A nanobody on a bacterial NUDIX hydrolase, variant by variant

Our target is a NUDIX hydrolase from Loigolactobacillus, and the binder is a nanobody of 125 residues.

Target sequence: MTYKYTLAIVHAQEQILVINRLKKPYPGQWNGVGGKVEPHETADVAMQREIQEETQFRPNDYQLTLAGILDWHIDGRYIDSIYVYVAALTKAAPQKYPQMTREGILNFFSLDWLTQSANLGVVADFQQILRPALSGKKQRYNTNFIDERLVDFKVTPLIM
Starting design: EVQLVESGGGLVQPGGSLRLSCAASGVDFDNAVYGWFRQAPGKGREFVATHISVGDDGRTNYADSVKGRFTISRDNAGNSVYLQMNSLRAEDTAVYYCLFEQLFSPGSGGAYKYWGQGTQVTVSS

Numbering runs straight along each chain, not by an antibody scheme. Nothing here is measured: the structures are computed, and each effect I quote rests on how a prediction model rates the modelled interface.

Let's look at how the starting design sits. CDR3 does most of the work. L103 rests on the target's W72, F104 on P25 and E148, S105 on P25, and P106 on Y5. S108 hydrogen-bonds to Y26 and D125, and Y112 to E148. The backbones of G109 and A111 bond to W72 and D147. Two salt bridges cross over, E101 to the target's R77 and K113 to D75. From CDR2, I52 packs against I79, while the R59 side chain bonds to the backbone of Y78 and I79. Each variant below starts from the working design, meaning the best so far.

1. The first variant combines V54->E, R59->Y and Y112->L. It is predicted to be strongly deleterious, so the working design stands. V54 lightly touches the target's Y5, I79 and D80, R59 holds the Y78–I79 backbone, and Y112 bonds to E148. With all three replaced, the model no longer places the binder with confidence. One likely contributor is E54, which brings a negative charge near D80.

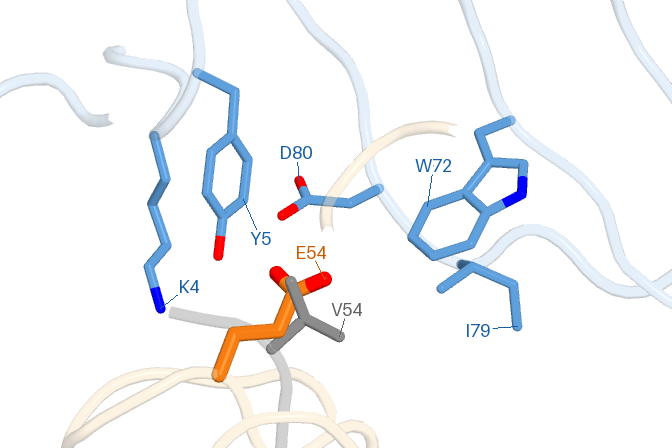
V54->E near the target's K4, Y5, W72, I79 and D80, with the old side chain gray, the new one orange and the target blue. Each close-up shows one of several predicted models, with close polar atoms joined by dashes; the text goes by what most predictions agree on, which may be fewer bonds.

2. Next come V33->R, S105->P and S108->P together. The prediction is strongly deleterious, and nothing is carried forward. V33, in CDR1, lies near the target's R77 and I79; S105 packs on P25; S108 bonds to Y26 and D125. The variant has no reliable modelled pose. Proline cannot replace the serine's side-chain hydrogen bonds at 108, which may be part of the problem.

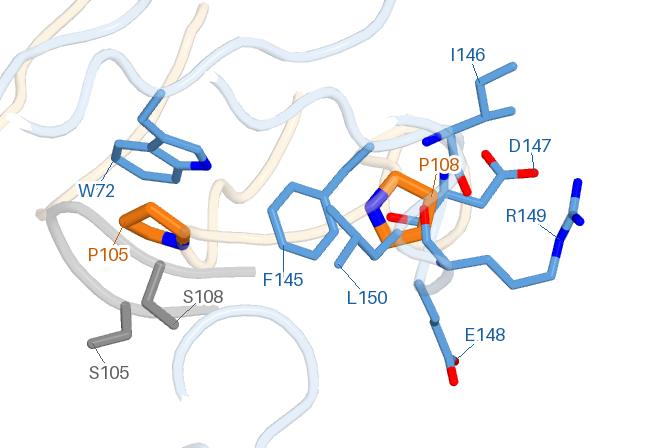
S105->P and S108->P, laid onto the earlier design's pose, near target residues W72, F145 and D147 to L150.

3. This variant carries V54->I and G107->T. It is predicted to be beneficial, and both replacements enter the working design. I54 now packs on the target's D80, and T107 packs on Y5 and I82, where the glycine made only light contact. F104 gives up P25 but keeps E148. The larger side chains probably fill space better, though the pair cannot be separated.

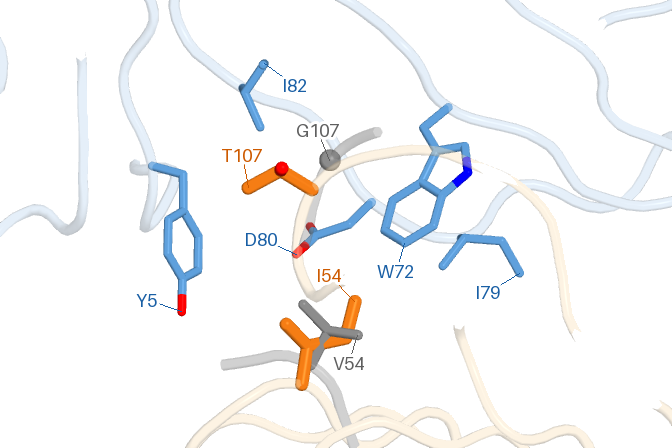
V54->I and G107->T near the target's Y5, W72, I79, D80 and I82.

4. Here V33->A joins S105->P. The pair is predicted to be neutral, so the working design is unchanged. A33 keeps only a light touch on the target's R77, and P105 trades P25 for Y5. Around them, F104 swaps E148 for K24 and P25, the binder's own N31 gains a hydrogen bond to Y5, and T107 loses its packing on Y5. Gains and losses seem to offset each other.

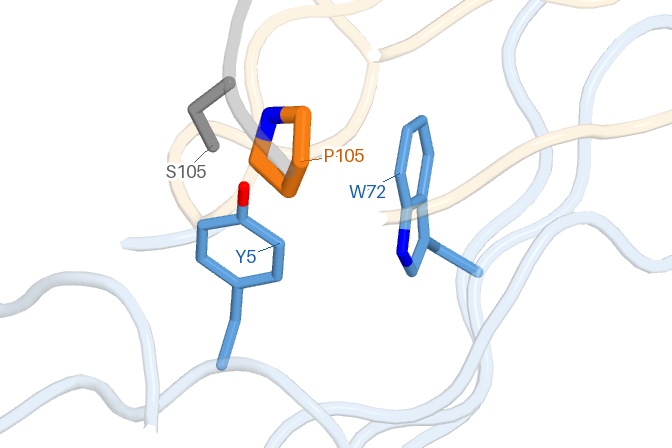
S105->P near the target's Y5 and W72, with the old binder laid onto the new pose.

5. Now E101->P and S108->M. Predicted effect: strongly deleterious, and the working design stays. E101 forms the salt bridge with the target's R77, although D75 sits close by with the same charge. S108 supplies hydrogen bonds to Y26 and D125. Neither new side chain can do those jobs, a plausible reason why the modelled pose becomes unreliable.

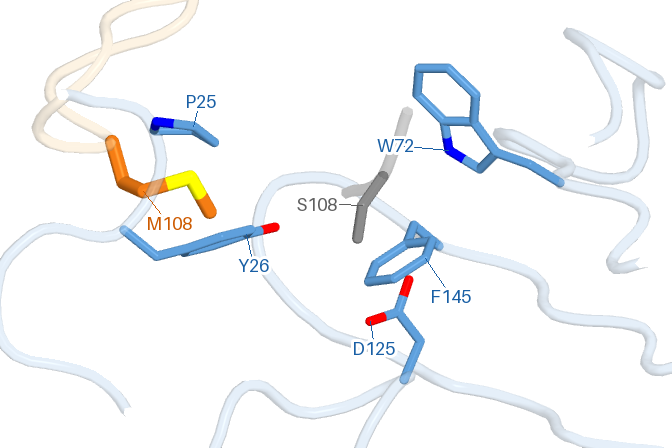
S108->M, laid onto the earlier design's pose, near the target's P25, Y26, W72, D125 and F145.

6. F104->L is paired with S105->P. This is predicted to be deleterious, though not drastically, and it is set aside. L104 moves from the target's E148 to Y26, while P105 still packs on P25. I54 and L103 gain I79, and P106 gains I82, but T107 loses Y5 and the G109 backbone loses W72. Since S105->P sat in a neutral pair earlier, suspicion leans towards the smaller leucine, without proof.

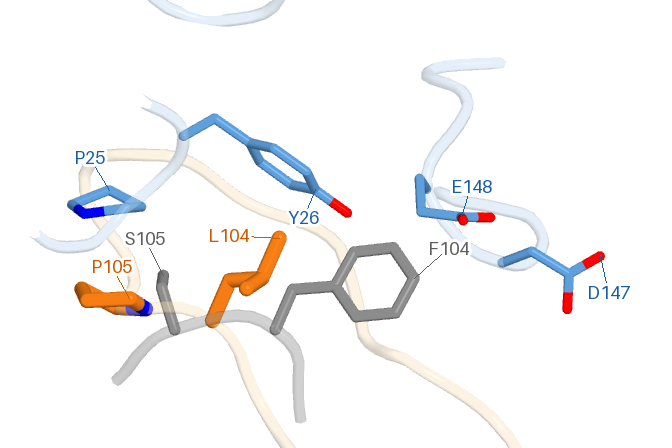
F104->L and S105->P near the target's P25, Y26, D147 and E148.

7. Three replacements again: R59->Y, S105->Y and G110->D. Together they are predicted to be strongly deleterious, and the working design holds. R59 packs on the target's Y78 and bonds to the I79 backbone, S105 packs on P25, and G110 passes close to I74, F145 and D147. The model finds no dependable pose. Tyrosine lacks arginine's long, charged side chain, which may matter at 59.

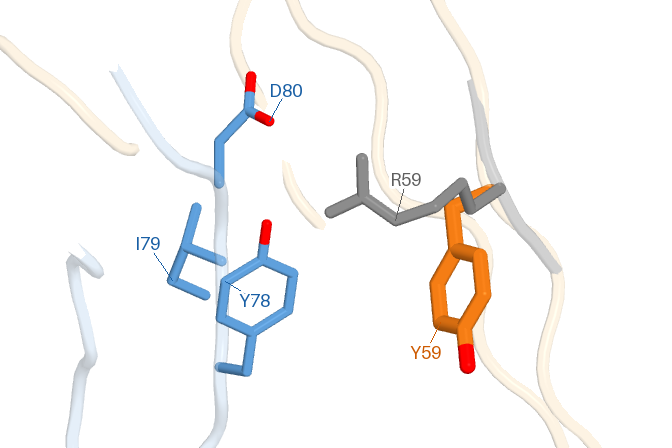
R59->Y, laid onto the earlier design's pose, near the target's Y78, I79 and D80.

8. V33->E, D57->Y and F104->Y arrive together, and the result is predicted to be strongly deleterious. We keep the working design. D57 packs on the target's K4 and F104 on E148, while V33 stays near R77 and I79. None of this survives in a confident model. Losing the negative charge beside K4 could contribute; the contacts don't explain why tyrosine would fail at 104.

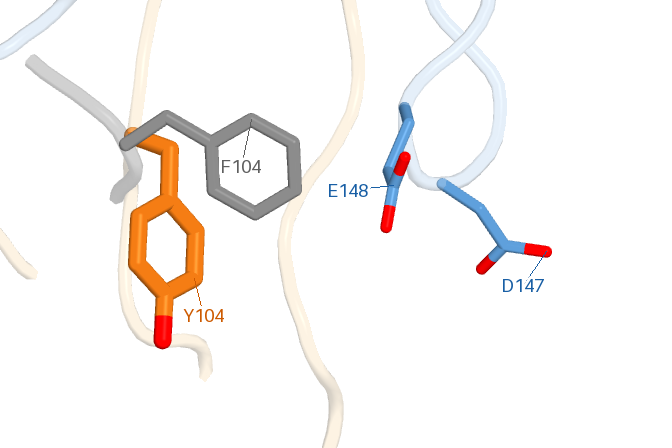
F104->Y, laid onto the earlier design's pose, near the target's D147 and E148.

9. The next set is R59->V, L103->Y and T107->E. Strongly deleterious, says the prediction, and none is kept. The working design has R59 on Y78 and the I79 backbone, L103 on W72, and T107 on Y5 and I82. The new binder cannot be placed confidently. A charged glutamate is probably a poor partner for the target's I82.

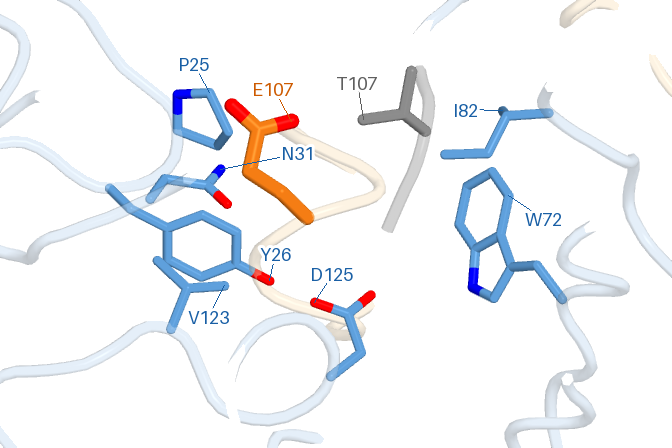
T107->E, laid onto the earlier design's pose, near target residues including P25, Y26, N31, W72 and I82.

10. G110->S and A111->E sit side by side. The pair is predicted to be strongly deleterious, so the working design remains. This time there are contacts to read. The S110 backbone bonds to the backbone of the target's D147, E111 lightly touches E148, V33 packs on I79, and the S108 backbone bonds to W72. In exchange, T107 loses Y5 and G109 loses W72. The added bulk may disturb this tight stretch of loop.

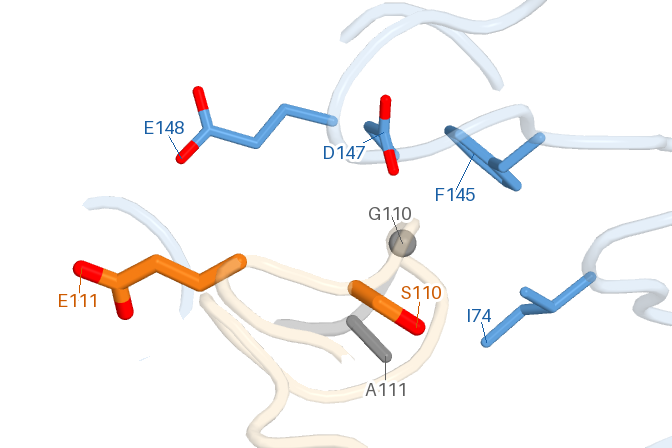
G110->S and A111->E near the target's I74, F145, D147 and E148.

11. Two glycines change: G109->W and G110->I. The prediction is strongly deleterious, and both glycines stay in the working design. G109 uses its backbone to bond to the target's W72, and G110 runs close to I74, F145 and D147. The modelled pose is lost, plausibly because there is little room for large side chains.

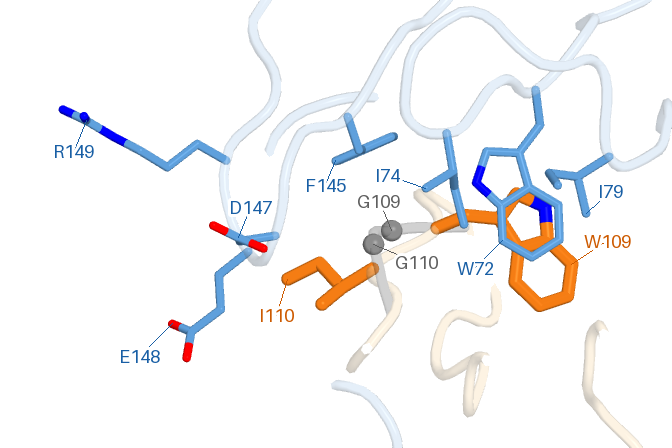
G109->W and G110->I, laid onto the earlier design's pose, near target residues including W72, I74, F145 and D147.

12. S105->D comes with G109->Y. This variant, too, is predicted to be strongly deleterious and goes no further. S105 packs on the target's P25, and the G109 backbone bonds to W72; neither contact can be read reliably afterwards. Bulk at 109 is again a reasonable suspect, but the aspartate is not cleared.

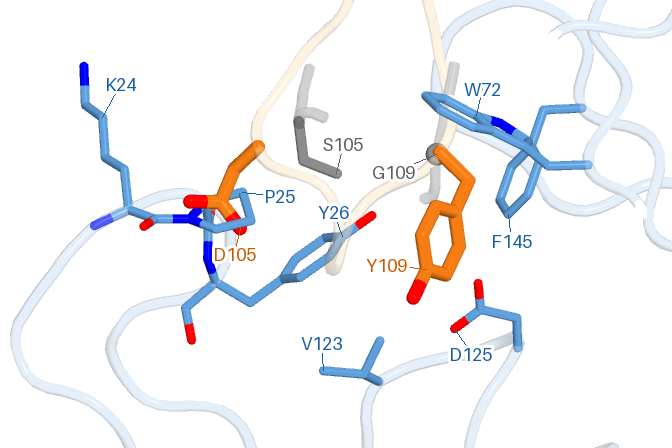
S105->D and G109->Y, laid onto the earlier design's pose, near target residues including P25, Y26, W72 and D125.

13. T107->R is combined with G110->Y. It is predicted to be strongly deleterious, leaving the working design as it was. T107 packs on the target's Y5 and I82, and G110 has only light contacts. No trustworthy pose emerges. Arginine's charge may suit the neighborhood of I82 poorly, and tyrosine adds bulk at 110.

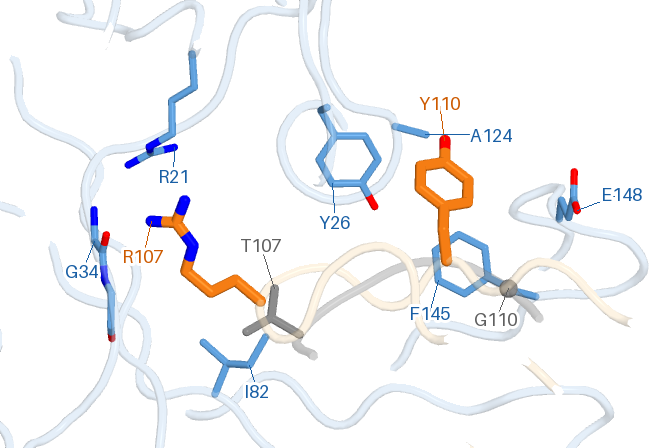
T107->R and G110->Y near target residues including R21, Y26, G34, I82 and F145.

14. Now T107->I, S108->R and Y112->K. The trio is predicted to be beneficial, and all three enter the working design. I107 packs on the target's Y5, G34 and I82, and its backbone bonds to N31. R108 gives up Y26 and D125 but packs on P27 and V123 and bonds to Q29. K112 has no steady contact, where Y112 had only a light one. The A111 backbone adds E148, while G109 loses W72. Isoleucine's larger hydrophobic side chain probably helps, but no variant isolates it.

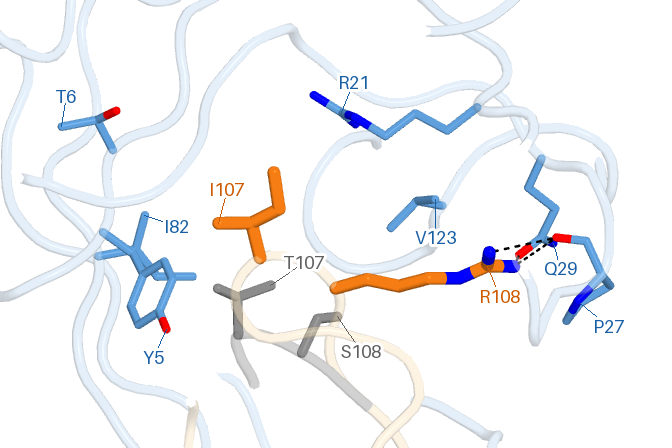
T107->I and S108->R near the target's Y5, T6, R21, P27, Q29, I82 and V123.

15. D57->N, R59->Y and G109->K follow. Their combined effect is predicted to be strongly deleterious, and the working design stays put. D57 lies near the target's K4, R59 bonds to the backbone of Y78 and I79, and the G109 backbone now bonds to D125. The model loses confidence in all of it. Asparagine removes the charge facing K4, one possible factor among three.

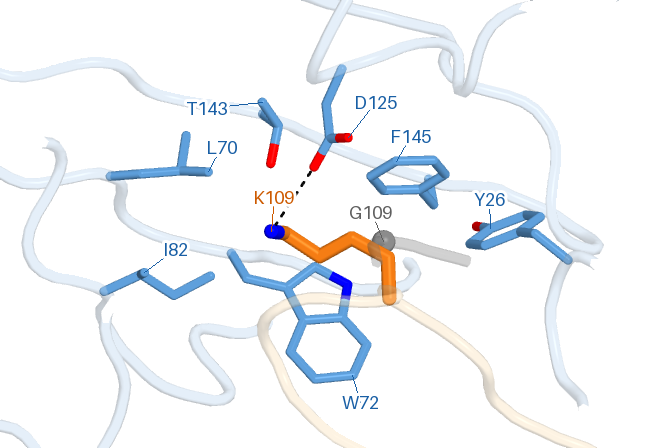
G109->K near target residues including Y26, L70, W72, I82 and D125.

16. I107->V is joined by G110->K. The outcome is predicted to be strongly deleterious, so isoleucine and glycine remain. The whole pose shifts. V107 leaves Y5, G34 and I82 for the target's P25 and Y26, and its backbone bond to N31 goes. K110 only grazes E148. R108 gains W72 and I82 but loses Q29, F104 loses E148, and the salt bridge from D56 to K36 breaks. Valine's smaller size and lysine's bulk are both candidates.

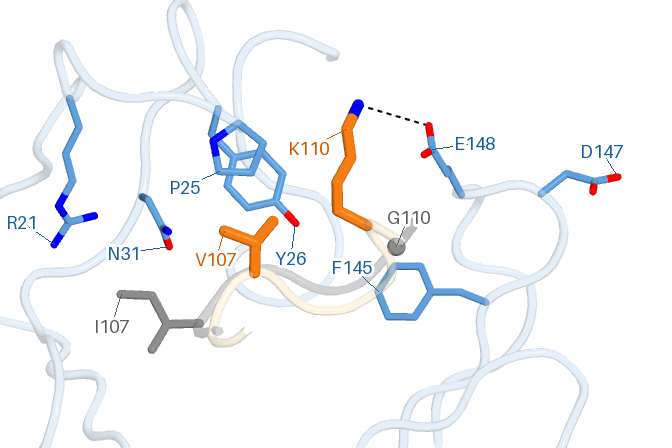
I107->V and G110->K near the target's R21, P25, Y26, N31, F145, D147 and E148.

17. F104->Y, G110->Y and A111->R make up this variant. It is predicted to be strongly deleterious and is not carried forward. F104 packs on the target's E148, G110 threads past W72, I74 and F145, and the A111 backbone bonds to those of D147 and E148. The replacements leave no pose to trust. Extra bulk at 110 and 111 is the likeliest common thread.

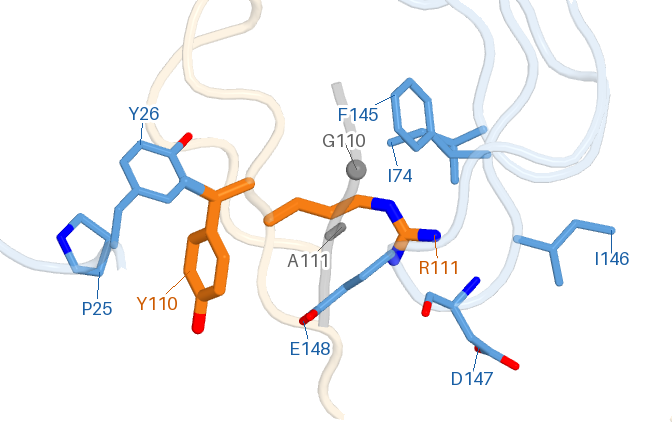
G110->Y and A111->R near target residues including P25, Y26, I74, F145, D147 and E148.

18. D56->W, F104->E and R108->H come as a set. They are predicted to be strongly deleterious, and the working design stands. W56 still packs on the target's K36 but loses the salt bridge. E104 bonds to Y26, yet sits by the like-charged E148. H108 bonds to N31 and D125, while I107 loses G34, I82 and its backbone bond to N31. New hydrogen bonds evidently don't compensate; the lost charge pairing at K36 may contribute.

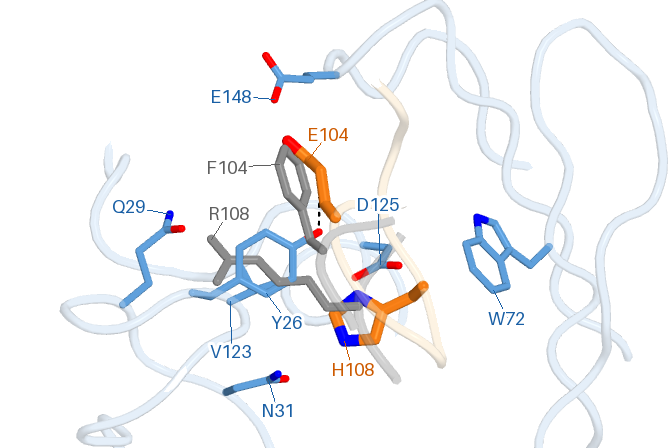
F104->E and R108->H near the target's Y26, Q29, N31, W72, V123, D125 and E148.

The best design overall is therefore the one from variant 14. It differs from the start by V54->I, G107->I, S108->R and Y112->K, and the full set is predicted to be strongly beneficial.

Final design: EVQLVESGGGLVQPGGSLRLSCAASGVDFDNAVYGWFRQAPGKGREFVATHISIGDDGRTNYADSVKGRFTISRDNAGNSVYLQMNSLRAEDTAVYYCLFEQLFSPIRGGAKKYWGQGTQVTVSS

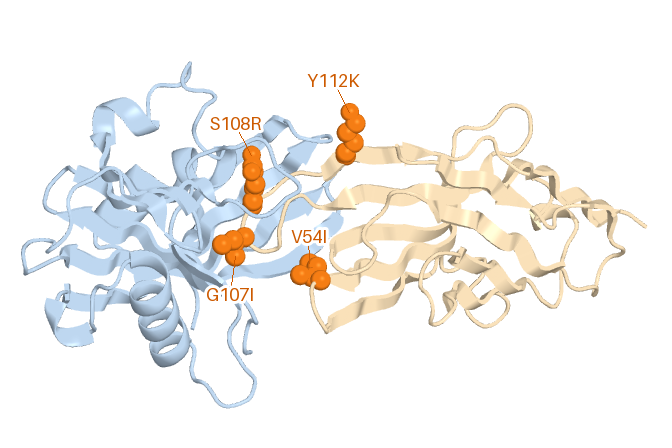
The whole final complex, with the target pale blue, the binder pale orange and the side chains that differ from the start as orange spheres.

So what does this target want from a binder? The predictions favor a hydrophobic side chain at 107, against Y5, G34 and I82: threonine and then isoleucine appear in the improved designs, while sets with a charge or valine there fail. They favor isoleucine at 54, by I79 and D80, and arginine at 108, reaching P27, V123 and Q29. Charge matters at the edges: D56 pairs with K36, E101 with R77 and K113 with D75, and every set that removes D56 or E101 does badly. R59 looks worth keeping for the Y78–I79 backbone, as does F104 beside E148. Leave 109 and 110 as glycine and 111 as alanine, since every set that enlarges them is predicted to fail. Position 105 tolerates proline in one pairing, and 112 seems to need no firm contact. Most of these lessons come from combined replacements, so hold them as strong hints, still to be tested one at a time.